# Mutating a nanobody against the exodeoxyribonuclease 7 small subunit

The target is the exodeoxyribonuclease 7 small subunit from Actinomycetes.

Target sequence: MKPISQLGYEEARDELIDVVQQLEQGGLDLEASLKLWERGEELAKCCEAHLAGARKRVEDVLASRESDEA

Starting nanobody, numbered sequentially along the chain: QVQLQESGGGLVQAGGSLRLSCAASGSTDSIGMMGWYRQAPGKQRELVAVIIGGTIMYADSVKGRFTISRDNAKNTVYLQMDSLRPEDTAVYYCNAKLRYSYEVEYWGQGTQVTVSS

The predicted pose of the binder on its target:
């Protein structure tokens, strides 16, 4: 598996969907299930970080426009 | 850093029950996973039960007999072991991992569980 720090939003989202599908299928032993669950939580956090970064960039642009209007 | 202290092990007859406790101290707010492993003589250590992100999972060999639970106020994880079998004889280890950094893990010293026939 690729290091999560190197994934873009769409890559992290797509892998998260795959992890969830594997867990829902069942048939994995406990340690394999735990590792997928751990990976899924880290992917979800990666997705949240990408979205938070996008929101912050929008907020910074809006704040910059307010300064220029003054 | 996290410290783990197990308790509750001992000798019990087959069909009996034990309750293991694992108290976590230190930087416990960052714990995302707590679980129990066991290692029988001459065998590899195996994961028995785990709580991660509010989800509970069990090894097939213990489903229906063991129950893992967590008291968040006390930062303590329990393993209720019922209908014990001689095959459950092992050293039981508490394990904790940090949320979103699951490669960072901590172990207790272990507690012996012996089930006599």
């Amino acid at each position: 598996m690729k290091p999560i720090s190197q994934l873009g939003y769409e890559e992290a989202r797509d892998e998260l969907i795959d992890v969830v599908q594997q867990l829902e299928q069942g048939g994995l032993d406990l340690e394999a299930s735990l590792k997928l669950w751990e990976r899924g939580e880290e992917l979800a956090k990666c997705c949240e970080a990408h979205l938070a970064g996008a929101r912050k960039r929008v907020e910074d642009v809006l704040a910059s426009r307010e300064s220029d209007e003054a | 850093q996290v410290q783990l202290q197990e308790s509750g092990g001992g000798l019990v007859q087959a069909g009996g029950s034990l309750r293991l406790s694992c108290a976590a101290s230190g930087s416990t707010d960052s714990i995302g996973m707590m679980g129990w492993y066991r290692q029988a003589p001459g065998k590899q250590r195996e994961l028995v039960a785990v709580i991660i992100g509010g989800t509970i999972m069990y090894a097939d060999s213990v489903k229906g007999r063991f129950t893992i639970s967590r008291d968040n106020a006390k930062n303590t994880v329990y393993l209720q072991m019922d209908s014990l079998r001689p095959e459950d004889t092992a050293v039981y280890y508490c394990n904790a991992k940090l949320r979103y950094s699951y490669e960072v893990e901590y172990w207790g010293q272990g507690t012996q569980v012996t089930v006599s026939s």

All structures and outcomes here are predicted by a model, not measured in experiments.

## 1. Positions 57, 58 and 100

The first variant changes M to Y at position 57 and Y to E at position 58, both in CDR2, and Y to Q at position 100 in CDR3. By the model, it is more likely to bind than the starting nanobody.

The binder's M57 lies against target L30, L34 and W37. Y57, which offers a ring and a hydroxyl, instead meets target L23, G26, L28 and S33 and hydrogen-bonds to the L23 backbone. Position 58 only grazes target L30, before and after. Where binder Y100 rests on target E41 and K45, Q100 keeps the K45 contact and makes a backbone hydrogen bond with E41.

The whole nanobody also shifts. Its L47, V50 and I52 leave target L34, while its M33, V50 and I52 gain target W37, L30 and L23, respectively. No single mutation can take the credit from this comparison, and all three pass into the parent, the design on which further variants are built.

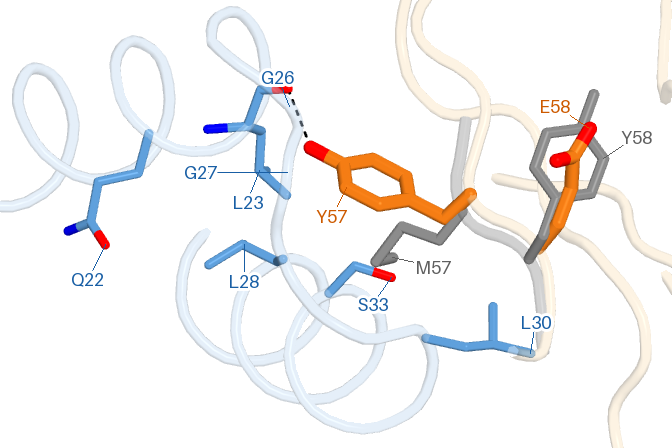
M to Y at position 57 and Y to E at position 58 near target L23, G26, L28 and S33, with the old binder overlaid on the new pose, old side chains gray, new ones orange and target residues blue. In every panel, a dashed line is a polar contact in that particular model; the text goes by what most predictions agree on, which may be fewer bonds.

## 2. Y to F at position 102

Changing Y to F at position 102, in CDR3, makes predicted binding far less likely. The parent's Y102 sits against target W37, E38 and E42 and hydrogen-bonds to E42. F keeps the ring but lacks the hydroxyl, which suggests that this polar group matters beside the acidic patch.

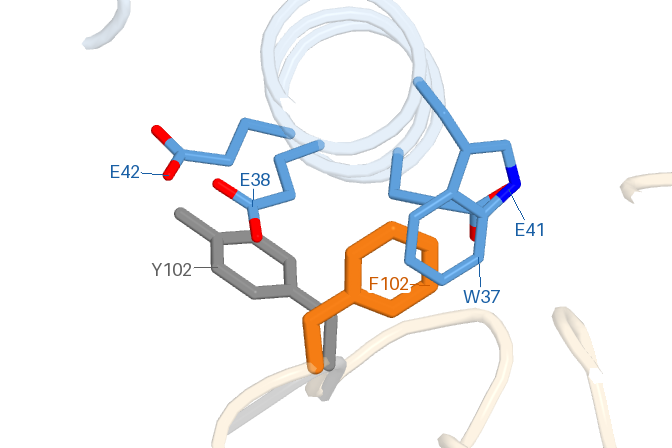
Y to F at position 102, overlaid on the parent's pose beside target W37, E38 and E42.

## 3. Y to M at position 57

With Y to M at position 57, the model finds the nanobody much less likely to bind. The restored starting residue has no hydroxyl for the backbone of target L23 and no ring to lay against the target loop at G26 and L28. This single reversal shows that the parent's prediction depends on Y57.

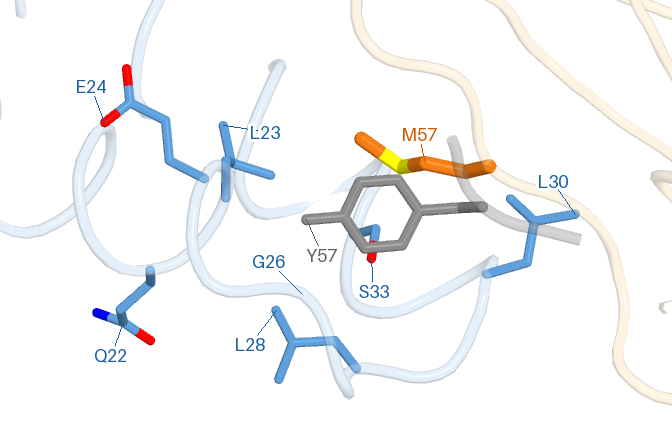
Y to M at position 57, near target L23, G26, L28 and S33.

## 4. T to V at position 55

A variant with T to V at position 55, in CDR2, is far less likely to bind, by the model. Binder T55 only brushes target L23, E24 and G26, so its contacts do not explain the drop. V has a similar shape but no hydroxyl, which may be needed to support the CDR2 turn.

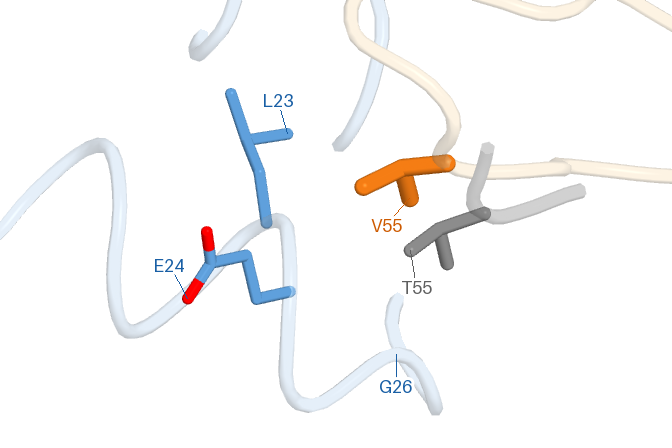
T to V at position 55, placed on the parent's pose near target L23, E24 and G26.

## 5. Y to D at position 102

The model rates Y to D at position 102 as much less likely to bind than the parent. D removes the ring that meets target W37 and would bring a negative charge toward target E38 and E42. Lost packing and repulsion are both plausible causes.

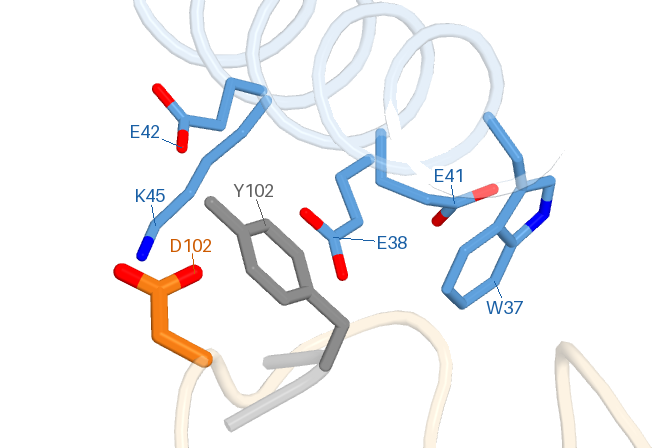
Y to D at position 102, superimposed on the parent's pose with target W37, E38, E41 and E42.

## 6. Positions 52, 55 and 102

This variant combines I to Y at position 52, T to A at position 55 and Y to L at position 102. Its modelled chance of binding falls sharply.

In the parent's CDR2, I52 fits against target L23, S33 and W37, where a larger Y might be crowded. The other two mutations each remove a hydroxyl, including the one bonded to target E42. Their effects cannot be separated here.

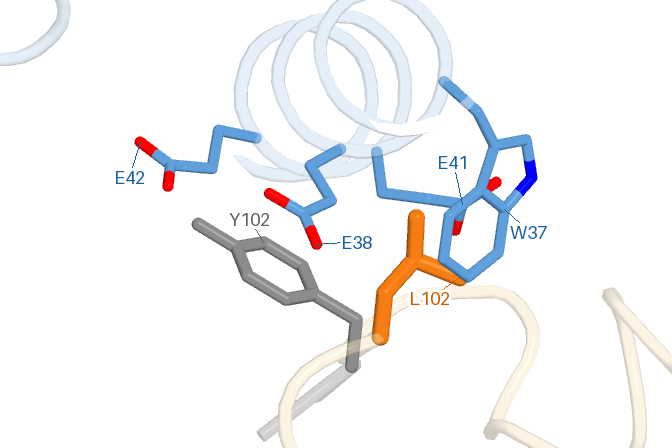
Y to L at position 102, overlaid on the parent's pose near target W37, E38 and E42.

## 7. Positions 55, 58 and 98

Next come T to A at position 55, E to N at position 58 and L to I at position 98. Together they leave the nanobody far less likely to bind, according to the model.

All three parent residues are peripheral: T55 skims the target around E24, E58 near L30, and L98, in CDR3, near W37. Such faint contacts do not reveal which mutation is responsible.

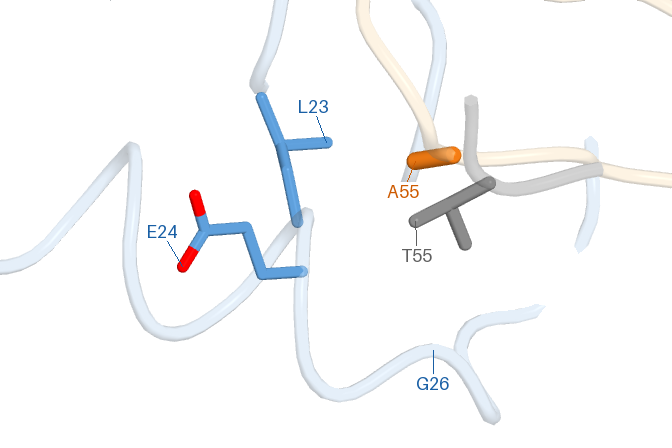
T to A at position 55, set on the parent's pose beside target L23, E24 and G26.

## 8. M to A at position 33

Mutating M to A at position 33, in CDR1, greatly lowers the predicted likelihood of binding. The long, flexible side chain of binder M33 reaches target L34 and W37. A lone methyl group probably cannot cover this hydrophobic face of the helix.

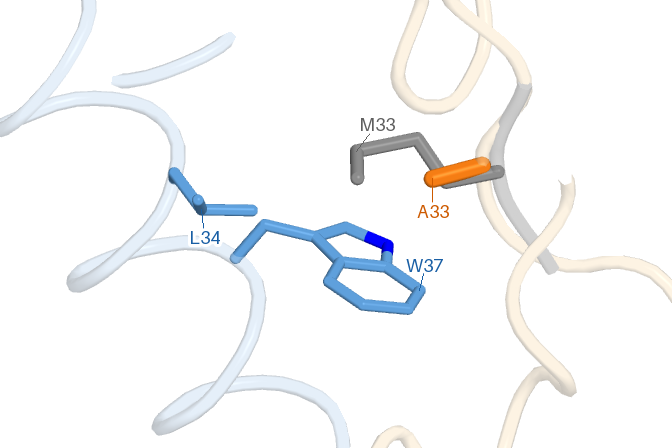
M to A at position 33, overlaid on the parent's pose with target L34 and W37.

## 9. K to R at position 97

After K to R at position 97, in CDR3, binding is much less likely in the model. Binder K97 forms a salt bridge with target E38 in the starting design, but in the parent it leans on target W37. R preserves the charge, so the trouble may be fitting its broader tip beside that ring.

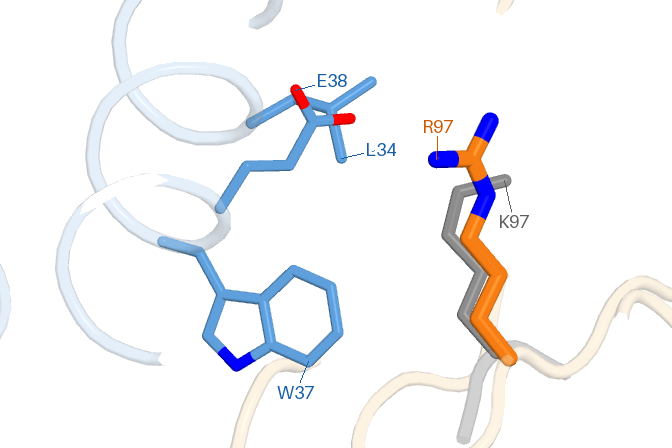
K to R at position 97, placed on the parent's pose near target L34, W37 and E38.

## 10. Y to R at position 102

The variant with Y to R at position 102 is predicted to be far less likely to bind. A positive charge might seem suited to target E38 and E42, yet it does not substitute for the binder's Y102. Taken with F and D, this suggests that the site needs a ring and a hydroxyl together.

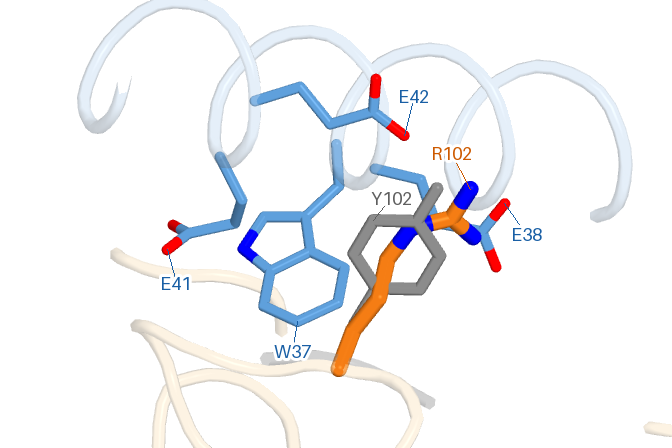
Y to R at position 102, superimposed on the parent's pose beside target W37, E38 and E42.

## 11. A to V at position 59

Changing A to V at position 59, in CDR2, makes the nanobody much less likely to bind, by the model. Binder A59 has only a glancing contact with target L30, and the variant cannot be placed reliably on the target. The contacts leave this result unexplained.

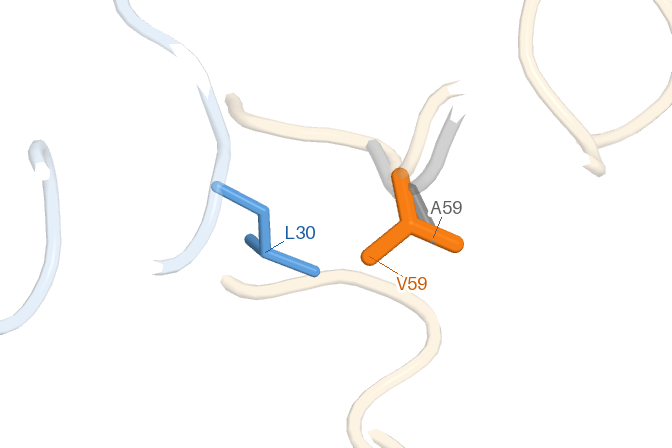
A to V at position 59, overlaid on the parent's pose near target L30.

## 12. V to G at position 50

For V to G at position 50, in CDR2, the model judges binding far less likely. The parent's V50 rests against target L30. G removes that side chain and makes the backbone more flexible, so the cost could lie in the nanobody's own structure as well as at the interface.

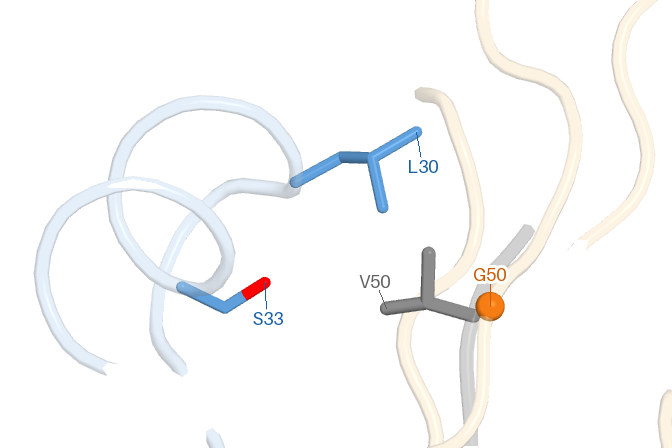
V to G at position 50, set on the parent's pose with target L30 and S33.

## 13. G to N at position 32

With G to N at position 32, in CDR1, the computed chance of binding drops steeply. Binder G32 scarcely reaches target W37. G fits tight spaces and unusual backbone angles, so adding a side chain may disturb the loop that carries the binder's M33.

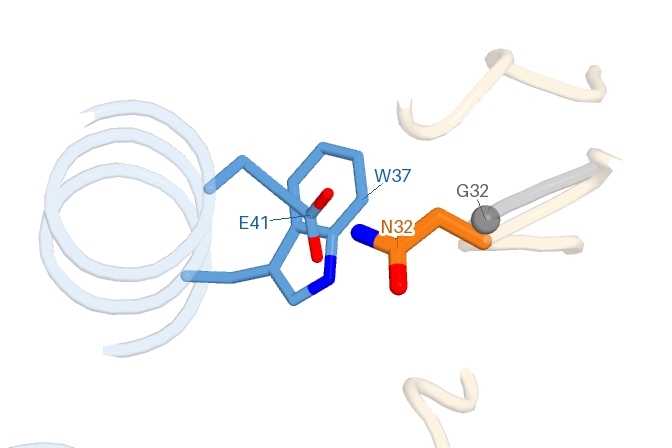
G to N at position 32, placed on the parent's pose beside target W37 and E41.

## 14. E to Y at position 58

Mutating E to Y at position 58 gives a variant that the model considers much less likely to bind. This reversal shows that the parent relies on E58 as well as Y57. Why is unclear, since E58 makes only marginal contact with target L30.

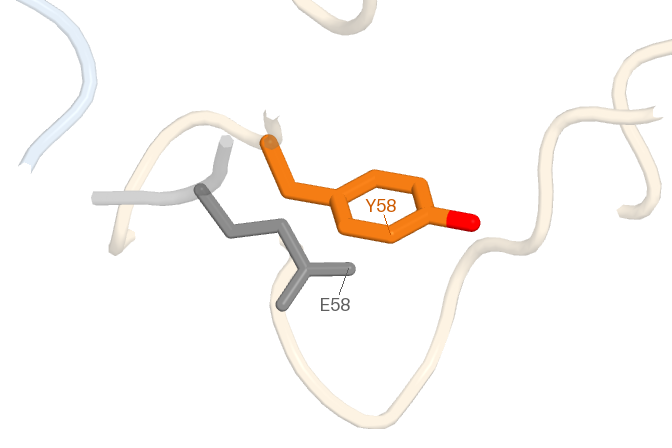
E to Y at position 58, with no target residue close enough to be drawn.

## 15. Positions 57, 98 and 100

Here Y to M at position 57 joins L to N at position 98 and Q to Y at position 100. Binding becomes far less likely, by the model.

Losing the binder's Y57, with its hydrogen bond to target L23, could be enough, as variant 3 shows. The result therefore says little about binder L98 near target W37, or binder Q100 at target E41 and K45.

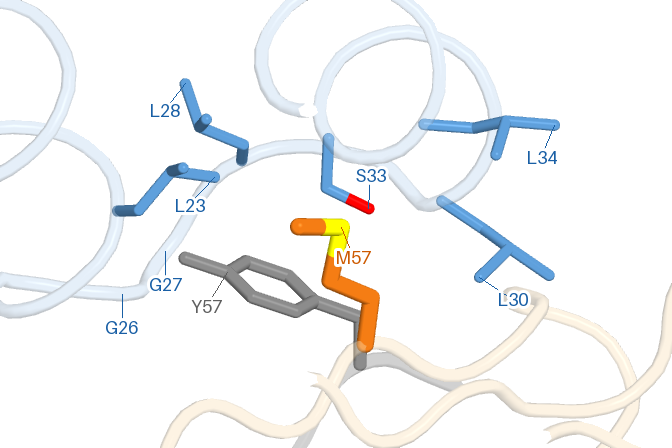
Y to M at position 57, overlaid on the parent's pose near target L23, G26, L28 and S33.

## 16. Positions 32, 33 and 57

This variant carries G to M at position 32, M to F at position 33 and Y to F at position 57. The model finds it much less likely to bind.

Binder F57 cannot make the side-chain hydrogen bond to the backbone of target L23, and the bulkier CDR1 residues may crowd target L34 and W37. None of these mutations is tested alone, so the cause stays open.

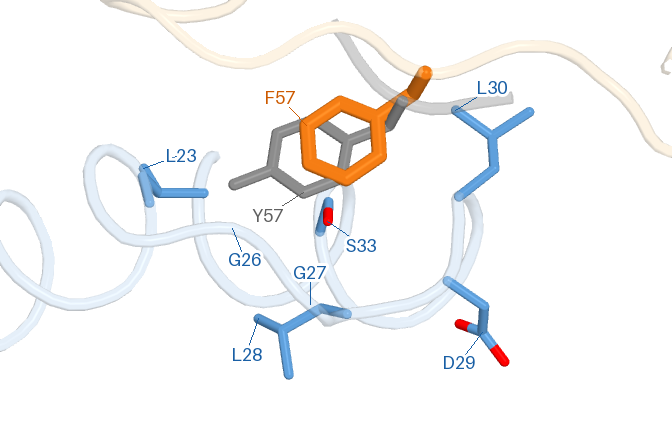
Y to F at position 57, beside target L23, G26, L28 and S33.

## 17. A to L at position 59

Changing A to L at position 59 makes the nanobody more likely to bind, by the model. Like A59, binder L59 only grazes target L30, and binder V50 loses its contact with that residue, so the contacts do not explain the gain.

Size alone cannot account for both this result and that of V. Perhaps L is easier to accommodate because it branches farther from the backbone. L59 joins the parent.

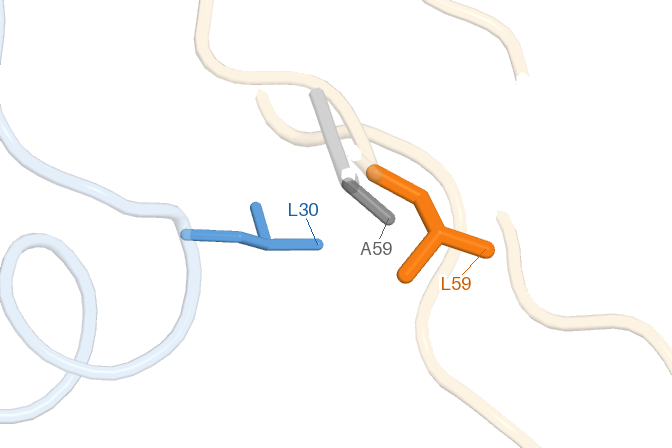
A to L at position 59, near target L30.

## 18. G to Y at position 53

With G to Y at position 53, in CDR2, predicted binding is more likely than for the parent carrying L59. Binder G53 has no consistent contact with the target, whereas Y53 lies against target V20 and L23. The ring probably helps by covering more hydrophobic helix surface, and the mutation is kept.

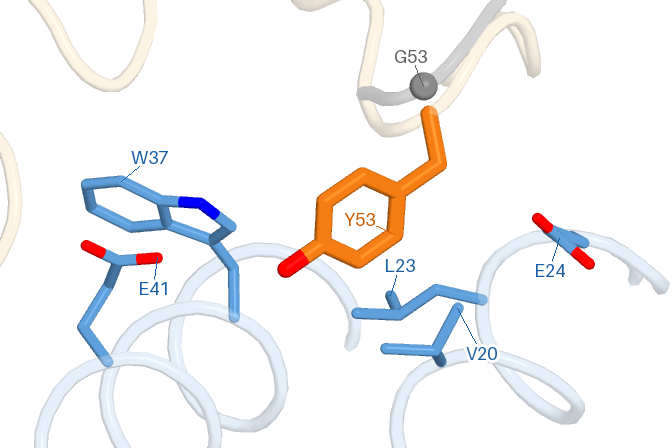
G to Y at position 53, with target V20, L23, E24 and W37.

## The final design and what the target favors

Variant 18 is the best overall, carrying Y53, Y57, E58, L59 and Q100. By the model it is far more likely to bind than the starting nanobody, although confidence in its interface is moderate.

Final sequence: QVQLQESGGGLVQAGGSLRLSCAASGSTDSIGMMGWYRQAPGKQRELVAVIIYGTIYELDSVKGRFTISRDNAKNTVYLQMDSLRPEDTAVYYCNAKLRQSYEVEYWGQGTQVTVSS

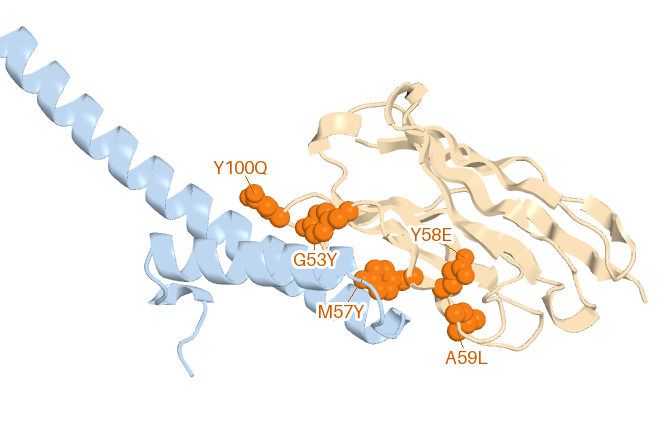
The final complex, with the target pale blue, the binder pale orange and side chains that differ from the start as orange spheres.

The predictions favor a binder that covers the target's hydrophobic helix surfaces and makes hydrogen bonds around them. Binder M33, I52, K97 and Y102 gather around target W37, with a long nonpolar side chain preferred at position 33 and K preferred over R at 97. Binder Y53 extends the coverage to target V20 and L23, while the framework residue L47 meets target L30.

The model favors Y at binder position 57, where it bonds to the backbone of target L23, and at 102, where it bonds to target E42. In the final complex, binder T55 also hydrogen-bonds to the backbone of target E24, and binder Q100 bonds with target E41 and E48, although Q100 is never tested alone.

The predictions argue against putting F or the charged D or R at binder position 102, trimming M33 or V50, or replacing T55 with V. They also favor keeping the binder's G32 and E58 and choosing L, not V, at position 59, even though these residues hardly reach the target.